Mutations in a minibinder against an abortive infection protein-like domain

The surface covered by the binder is largely helical, with aliphatic and aromatic side chains lying among charged ones. It belongs to an abortive infection protein-like C-terminal domain-containing protein from Hyphomicrobiales, of which the sequence shown may be a single domain. All structures and binding outcomes here are computed predictions, not measurements.

Target sequence: MIDVSKLLSAIPAGLRTPLLECFQEIAANYAERRWEPSELNGGKFCEVVYTIVEGAVSGQYKTQPSKPANMLTACQQLEKEPSNSSRVGDRSLRILIPRTLTALYEIRNNRGVGHVGGDVNPNFLDATAVYTSASWVLAELVRIFHGVSIQEAQDAVDALIERKLPLIWDLGTSRECLIQKCRPKIRC

Starting binder, 63 residues: SELEELEEALIKAAREFFEAPAKALQSGGEESEEALEEIERKSDRFLEELRKYAEAEEEEERQ

The predicted pose of the binder on its target:
């Protein structure tokens, strides 16, 4: 139903492109059981998502991803913003997505202390958390920005994973060629 | 130790929170309100455990 080439076209290209690229890298590394690279992509994913959510809540998007000085504090501030019953997905944008970003950041911090070389396979657990959380966050953004059902949003996310939007999967093609095929439009 | 116990509780709460979004993706349709409520409930639990852990960590550093 959703045209994947126009996915999240309402979000500025400087935010949309890194969001989708980070997600595809997370999914690719997870599918190939490359746990550590998948976890590293999670941090950048969180920073891009925060920038998008901040823009949606404030009404003004930055043009490029911006890392907050402290992710926990920044996400708590979003939750303190006045609720807006007219904003589609207000609870997800102010509360649920920011709390997910907090969890991803804090899990990385807590597991990083003494985690490397521990008794459990911590990279698999952290990579699973990153993949499932990133998948949900992306689907929720699609649901909100496209005004579709969660099932349609999930189908669009699956299409990214299955290489129907080959930004990362086509290793023989330049990044510019892939971007051209998925060229964002400022208007939808 | 107390900090180790709190860390285990925090990780458990985080896992339960992360599972809620995956379940929401599989539900779809009208179940999305229930899924969002579950996500919020699990996230409240996670934040509670995070707060406990952070306070205990700060107290140990002051000793």
């Amino acid at each position: 139903m959703i045209d994947v080439s126009k996915l999240l076209s309402a979000i500025p290209a400087g935010l949309r492109t890194p969001l989708l690229e980070c997600f595809q890298e997370i999914a690719a590394n997870y599918a190939e059981r490359r746990w550590e690279p998948s976890e590293l992509n999670g941090g950048k994913f969180c920073e891009v998502v925060y920038t998008i959510v901040e823009g949606a809540v404030s009404g003004q998007y930055k043009t490029q991803p911006s890392k907050p000085a402290n992710m926990l504090t920044a996400c708590q501030q979003l939750e303190k913003e006045p609720s807006n019953s007219s904003r589609v997905g207000d609870r997800s944008l102010r509360i649920l997505i920011p709390r997910t970003l907090t969890a991803l950041y804090e899990i990385r911090n807590n597991r990083g202390v003494g985690h490397v070389g521990g008794d459990v396979n911590p990279n698999f657990l952290d990579a699973t958390a990153v993949y499932t959380s990133a998948s949900w966050v992306l689907a929720e953004l699609v649901r909100i920005f496209h005004g579709v059902s969660i099932q349609e949003a999930q189908d669009a996310v699956d299409a990214l994973i299955e290489r129907k939007l080959p930004l990362i999967w086509d290793l023989g093609t330049s990044r510019e060629c892939l971007i051209q095929k998925c060229r964002p439009k400022i208007r939808c | 130790s107390e900090l180790e116990e709190l860390e285990e509780a925090l990780i458990k709460a985080a896992r339960e929170f992360f599972e809620a979004p995956a379940k929401a993706l599989q539900s779809g349709g009208e179940e999305s309100e229930e899924a969002l409520e579950e996500i919020e409930r699990k996230s409240d639990r996670f934040l509670e455990e995070l707060r406990k852990y952070a306070e205990a960590e700060e107290e140990e550093e002051r000793q």

The binder's first helix lies against target residues including A103, I107, L125 and W136, while its second helix meets R91, L96 and R99. Each mutant is made from the best design so far, called the baseline, and compared with it. All mutations are in the binder.

(1) L47->Y + L50->N changes the second helix, where L47 rests against target R99 and L50 only grazes target T102. The mutant is expected to be a weaker binder and is dropped. No reliable bound arrangement emerges. Tyrosine may crowd R99, or asparagine may weaken the helix, but the two effects cannot be separated.

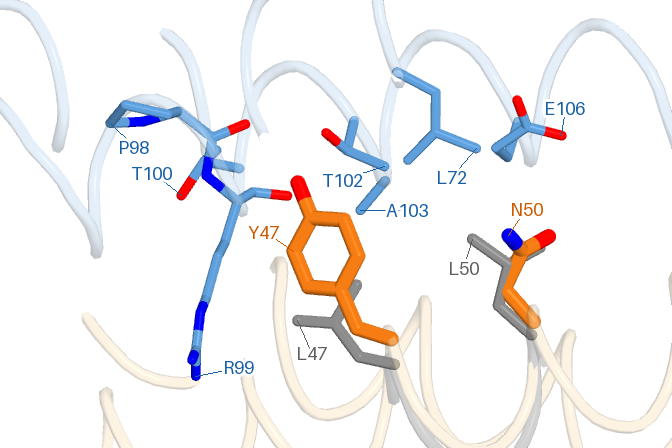
L47->Y + L50->N overlaid on the baseline pose near target R99 and T102, with old side chains gray, new ones orange and target residues blue. In every panel, a dashed line is a polar contact in that particular model; some don't hold up in repeat predictions, and the text doesn't count them.

(2) L25->N alters a first-helix leucine that lies against target S135, W136 and Q154. The modelled interface deteriorates, and the starting design stays. The mutant's placement is uncertain, but a small polar amide is probably a poor substitute for leucine as cover for the tryptophan ring.

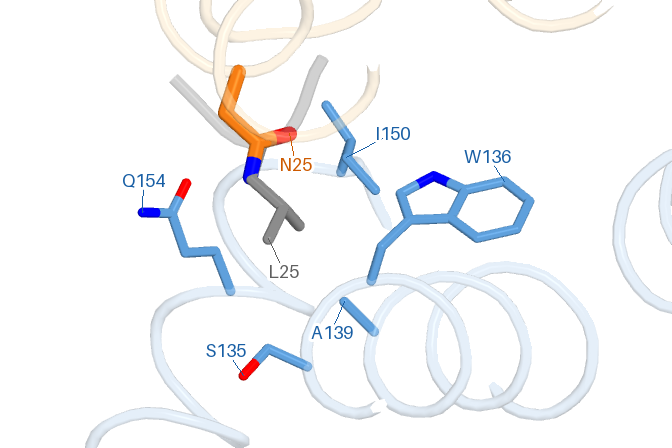
L25->N overlaid on the baseline pose, with target S135, W136 and Q154.

(3) I11->M replaces a first-helix residue that has no consistent contact with the target. Predicted binding is essentially unchanged, and the mutation is not kept. The model cannot place this mutant with confidence, so there is no evidence that the longer, more flexible methionine finds a partner.

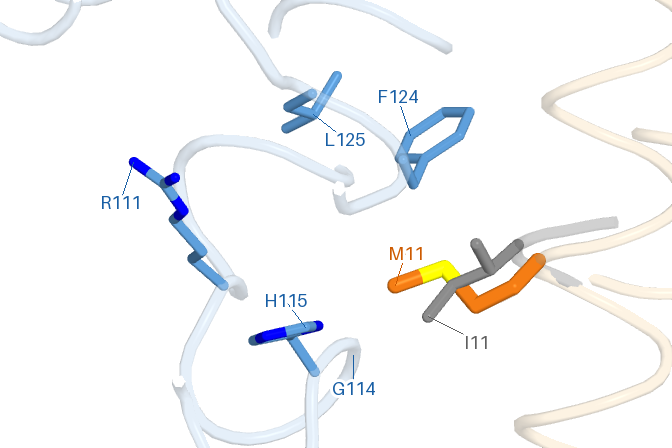
I11->M with target R111, F124 and L125.

(4) I39->V shortens a second-helix side chain that touches target L96 and W136. A weaker binder is expected, so isoleucine remains. Although the new contacts are unresolved, valine differs by only one carbon, which suggests that isoleucine's full reach is needed to fill the space between these hydrophobic residues.

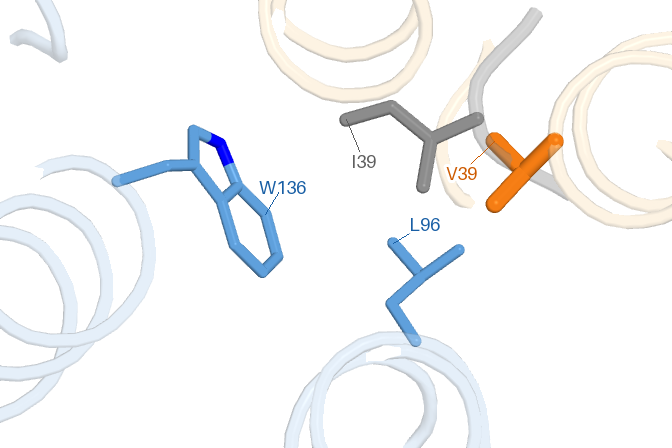
I39->V with target L96 and W136.

(5) P21->D acts on a first-helix proline that sits against target W136. The modelled interface deteriorates and the mutant is set aside. It has no dependable pose. A plausible cause is that a carboxylate beside the indole ring loses water without gaining an opposite charge, whereas proline offers a nonpolar surface.

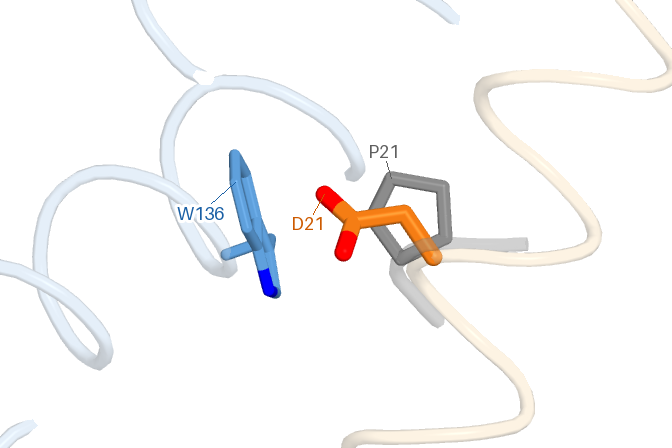
P21->D overlaid on the baseline pose beside target W136.

(6) E7->K + L10->V changes two early positions of the first helix, neither in steady contact with the target. The mutant is expected to bind about as well as the baseline, which is retained. The binder shifts, and K7 lies against target N110 and hydrogen bonds to its backbone, while V10 finds no lasting partner. Such an exposed hydrogen bond may gain little over one to water.

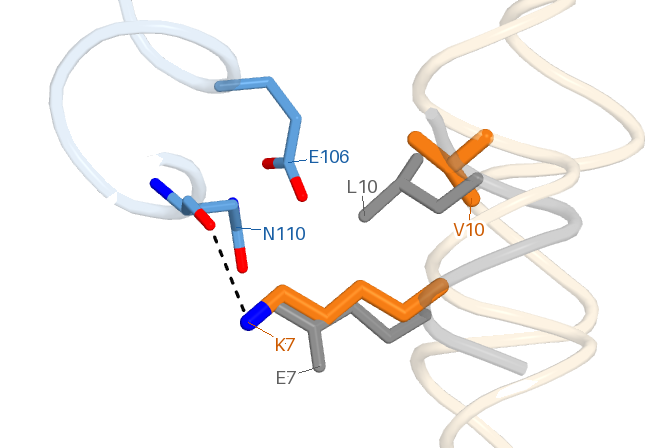
E7->K + L10->V with target E106 and N110.

(7) S43->H enlarges a second-helix serine that both touches and hydrogen bonds to target R99. This mutant is predicted to bind more weakly and is discarded. Its bound geometry is unclear. Histidine can also form hydrogen bonds, but its ring probably does not fit where the small hydroxyl meets the arginine.

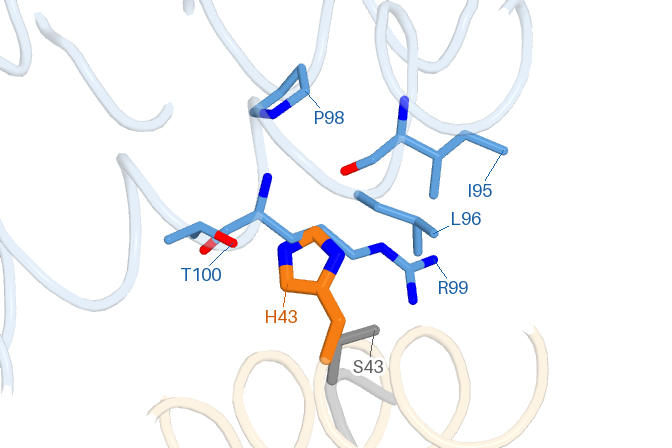
S43->H overlaid on the baseline pose, with target L96, R99 and T100.

(8) L36->I exchanges a second-helix leucine, in contact with target L96, for its isomer. The modelled interface deteriorates, leaving the baseline as it is. No trustworthy pose is obtained. Isoleucine branches closer to the backbone, so it may reach the target less well and suit the helix less.

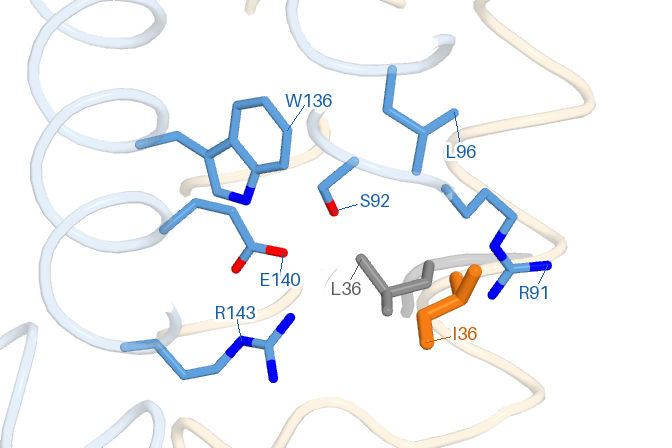
L36->I overlaid on the baseline pose, with target L96, W136 and E140.

(9) L36->Y puts an aromatic ring in place of the same leucine next to target L96. The mutant is expected to be a much stronger binder and becomes the baseline. Y36 keeps the L96 contact, lies against target E140, and hydrogen bonds to both E140 and R143. Tyrosine seems suited to this boundary, with a ring for the nonpolar side and a hydroxyl for the charged side. Elsewhere, binder E31 now meets target R143, S149 and the backbone of I150, while binder F46 loses touch with T102.

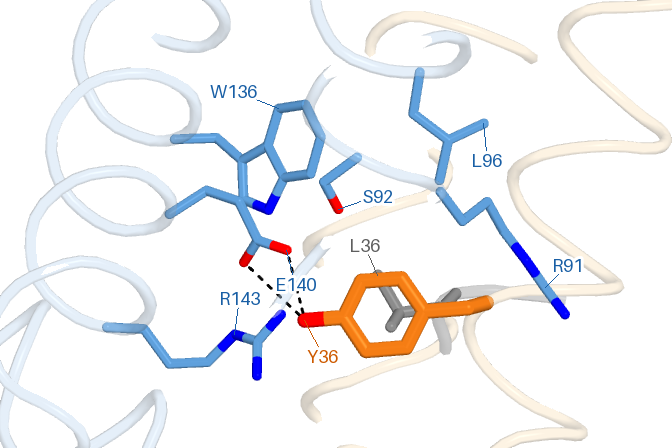
L36->Y with target L96, E140 and R143.

(10) F46->I, made with Y36 in place, removes a second-helix ring that rests on target A103. The modelled interface deteriorates sharply, so phenylalanine stays. The mutant cannot be positioned reliably. Because alanine projects so little from the target, a long, broad side chain may be needed to cover it, and hydrophobicity alone appears insufficient.

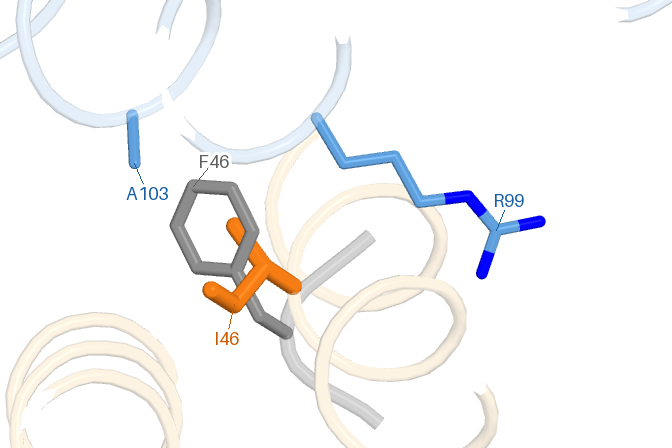
F46->I overlaid on the baseline pose, with target R99 and A103.

(11) Y36->E replaces the tyrosine that touches target L96 and hydrogen bonds to E140 and R143. A much weaker binder is expected, and Y36 is retained. No convincing complex is modelled. Glutamate could in principle pair with R143, but it gives up the ring and brings negative charge toward E140, both likely costs.

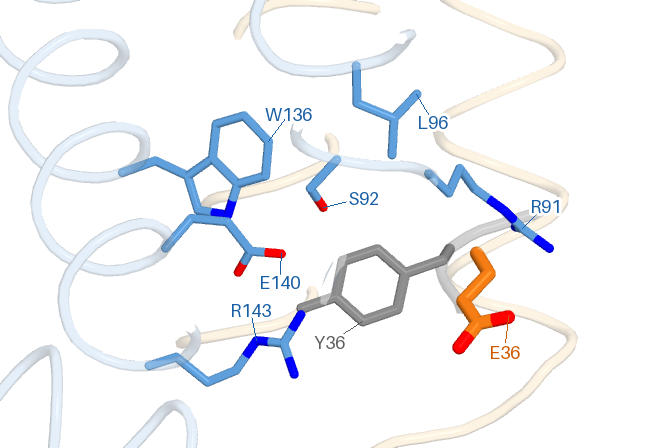
Y36->E overlaid on the baseline pose, with target L96, E140 and R143.

(12) F18->A + F46->M changes a phenylalanine in each helix: F18 contacts target A103, L104, I107 and A129, and F46 contacts A103. The modelled interface deteriorates severely and the pair is rejected. The pose is left undetermined. Losing both rings probably uncovers the hydrophobic patch around A103, though neither mutation's share is known.

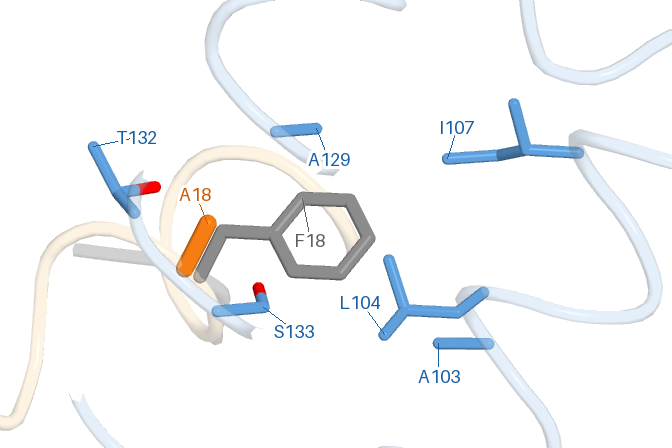
F18->A overlaid on the baseline pose, with target A103, L104, I107 and A129.

(13) S43->Y returns to the serine that hydrogen bonds to target R99. The mutant is expected to be a far weaker binder, and the baseline holds. As with histidine, the bound arrangement is uncertain. Tyrosine still carries a hydroxyl, but much farther from the backbone, and the two results together suggest that there is no room for a ring here.

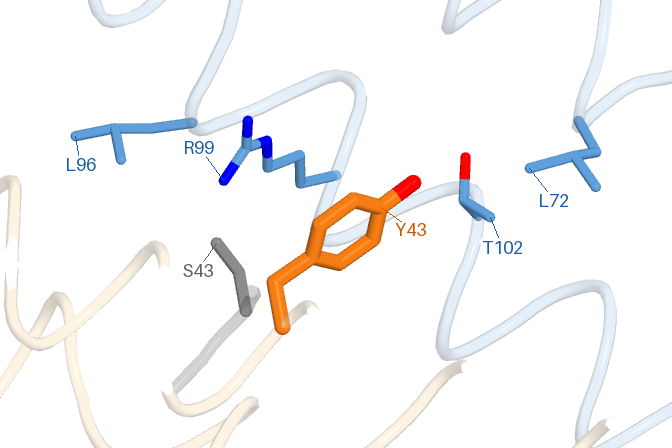
S43->Y with target L96, R99 and T102.

(14) E31->D shortens a residue in the binder's loop that touches target R143, S149 and I150 and hydrogen bonds to the I150 backbone. The modelled interface is about as good as before, and E31 stays. D31 has no persistent target contact. Binder Y36 also loses L96, while binder L50 gains target E106. The loop contacts thus seem to contribute little, unless the gain offsets their loss.

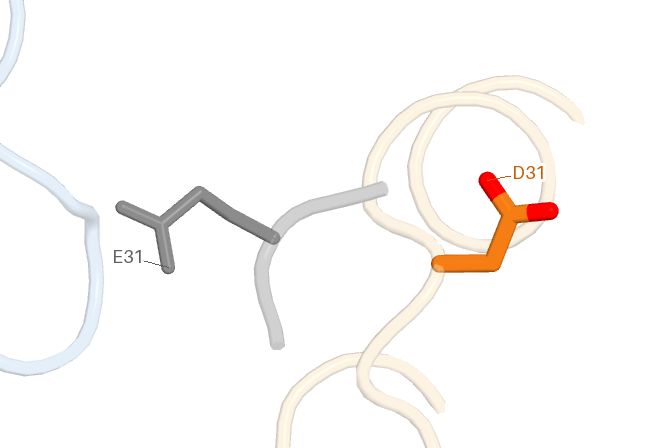
E31->D with the baseline binder overlaid on the new pose and no target residue close enough to draw.

(15) F18->Y adds a hydroxyl to the first-helix ring lying among target A103, L104, I107 and A129. Predicted binding is much weaker, so F18 is kept. Of those partners, Y18 retains only A129. This nonpolar pocket probably has neither space nor a suitable partner for the hydroxyl, forcing the ring out of position.

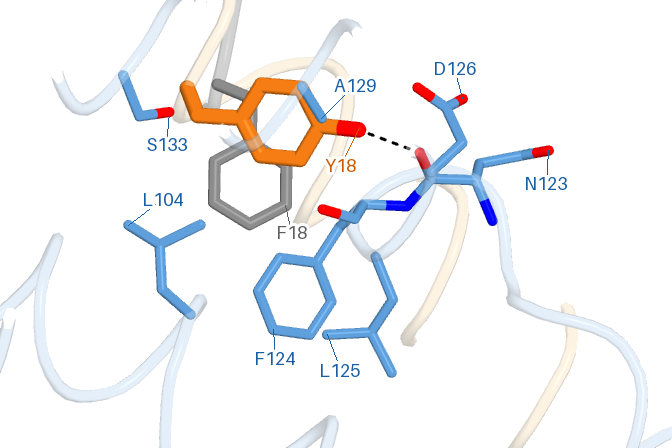
F18->Y with target L104, A129 and S133.

(16) A54->K lengthens a residue late in the second helix that has no regular target contact. The modelled interface improves, and K54 joins Y36 in the baseline. The lysine lies along target L72 and forms a salt bridge with E106. Its hydrocarbon stem and charged tip appear to match this pair, extending the interface beyond alanine's reach. Binder L50 also gains contact with E106, while binder L10 loses target V113.

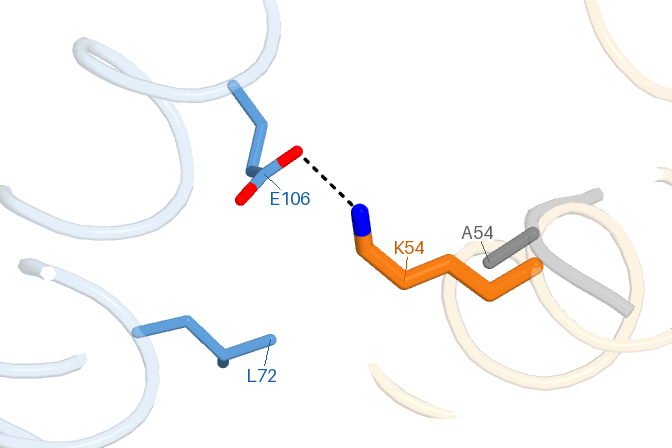
A54->K with target L72 and E106.

(17) E31->N + Y53->F alters the loop glutamate that contacts target R143, S149 and I150, along with a second-helix tyrosine lacking a steady partner. The expected binding strength hardly moves, and neither mutation is adopted. Neither new residue engages the target consistently, and binder E33 and Y36 lose, respectively, a salt bridge and a packing contact with target R91. As with aspartate, the E31 contacts appear dispensable.

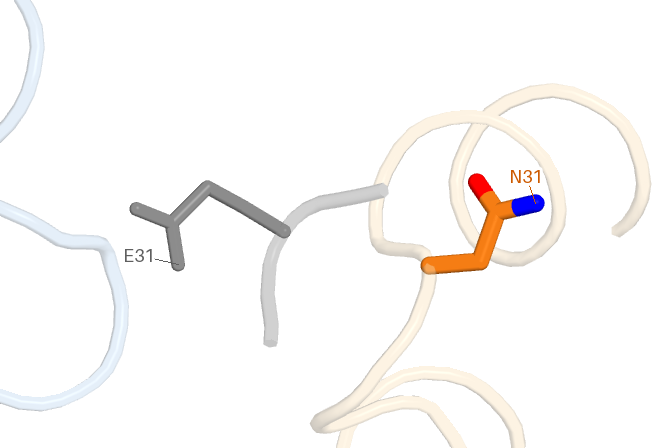
E31->N with the baseline binder overlaid on the new pose and no target residue near enough to be shown.

(18) R15->F + P21->I changes the first helix, where R15 touches target L125 and P21 touches W136. The mutant is expected to be a stronger binder, and both mutations are carried forward. F15 contacts target I107, L125 and A129, while I21 contacts T100 as well as W136. The binder shifts, bringing F18 against target I107 and L25 against T132 and S135, and E31 loses its contacts. Fuller nonpolar packing is a likely explanation, and replacing proline may also steady the helix, but neither mutation is tested alone.

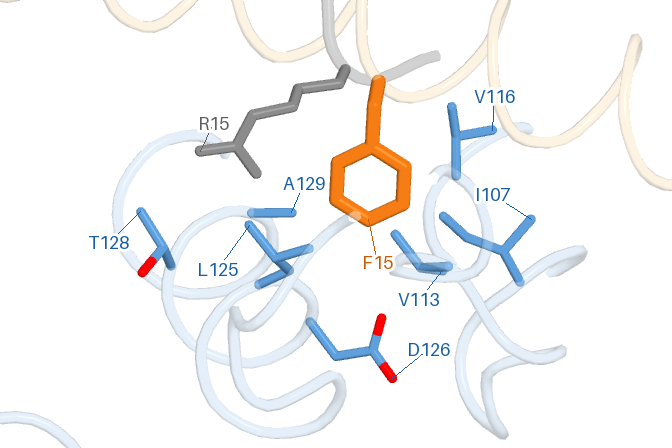
R15->F with target I107, L125 and A129.

The best design overall carries R15->F + P21->I + L36->Y + A54->K. Its interface is modelled with confidence, and it is expected to be a much stronger binder than the starting design.

Final binder: SELEELEEALIKAAFEFFEAIAKALQSGGEESEEAYEEIERKSDRFLEELRKYKEAEEEEERQ

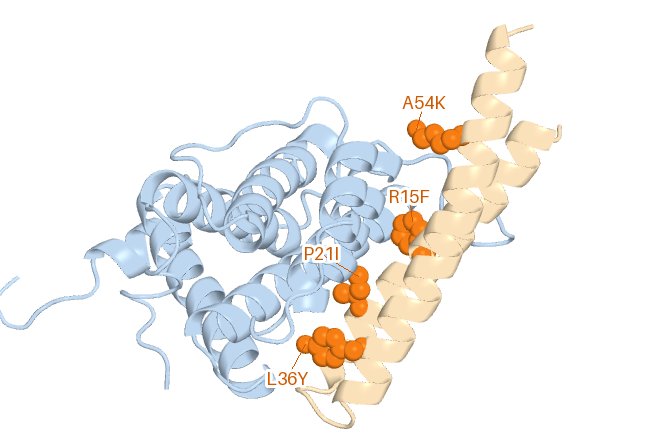
The final complex, with the target pale blue, the binder pale orange and side chains that differ from the start as orange spheres.

On this target, the predictions favor a hydrophobic core with polar contacts at its edges. The target patch formed by A103, L104, I107, L125 and A129 is best covered by phenylalanines at binder positions 18 and 46, and probably 15. Around target L96 and W136, the preferred binder residues are isoleucine at 39, leucine at 25 and a nonpolar side chain at 21. At the edges, the models favor binder Y36 hydrogen bonding to target E140 and R143, and binder K54 pairing with target E106. Target R99 is best met by the small serine at binder position 43. The binder's salt bridges from E40 to R91 and from D44 to R99 are present in both the starting and final designs, but are not tested by mutation.

The predictions disfavor a hydroxyl on the ring at binder position 18, asparagine at 25 or aspartate at 21 beside target W136, a ring at 43, and glutamate or isoleucine at 36. Smaller hydrophobic residues at 39 and 46 also fare poorly. The substitutions tried at binder positions 7, 10, 11, 31 and 53 make little predicted difference.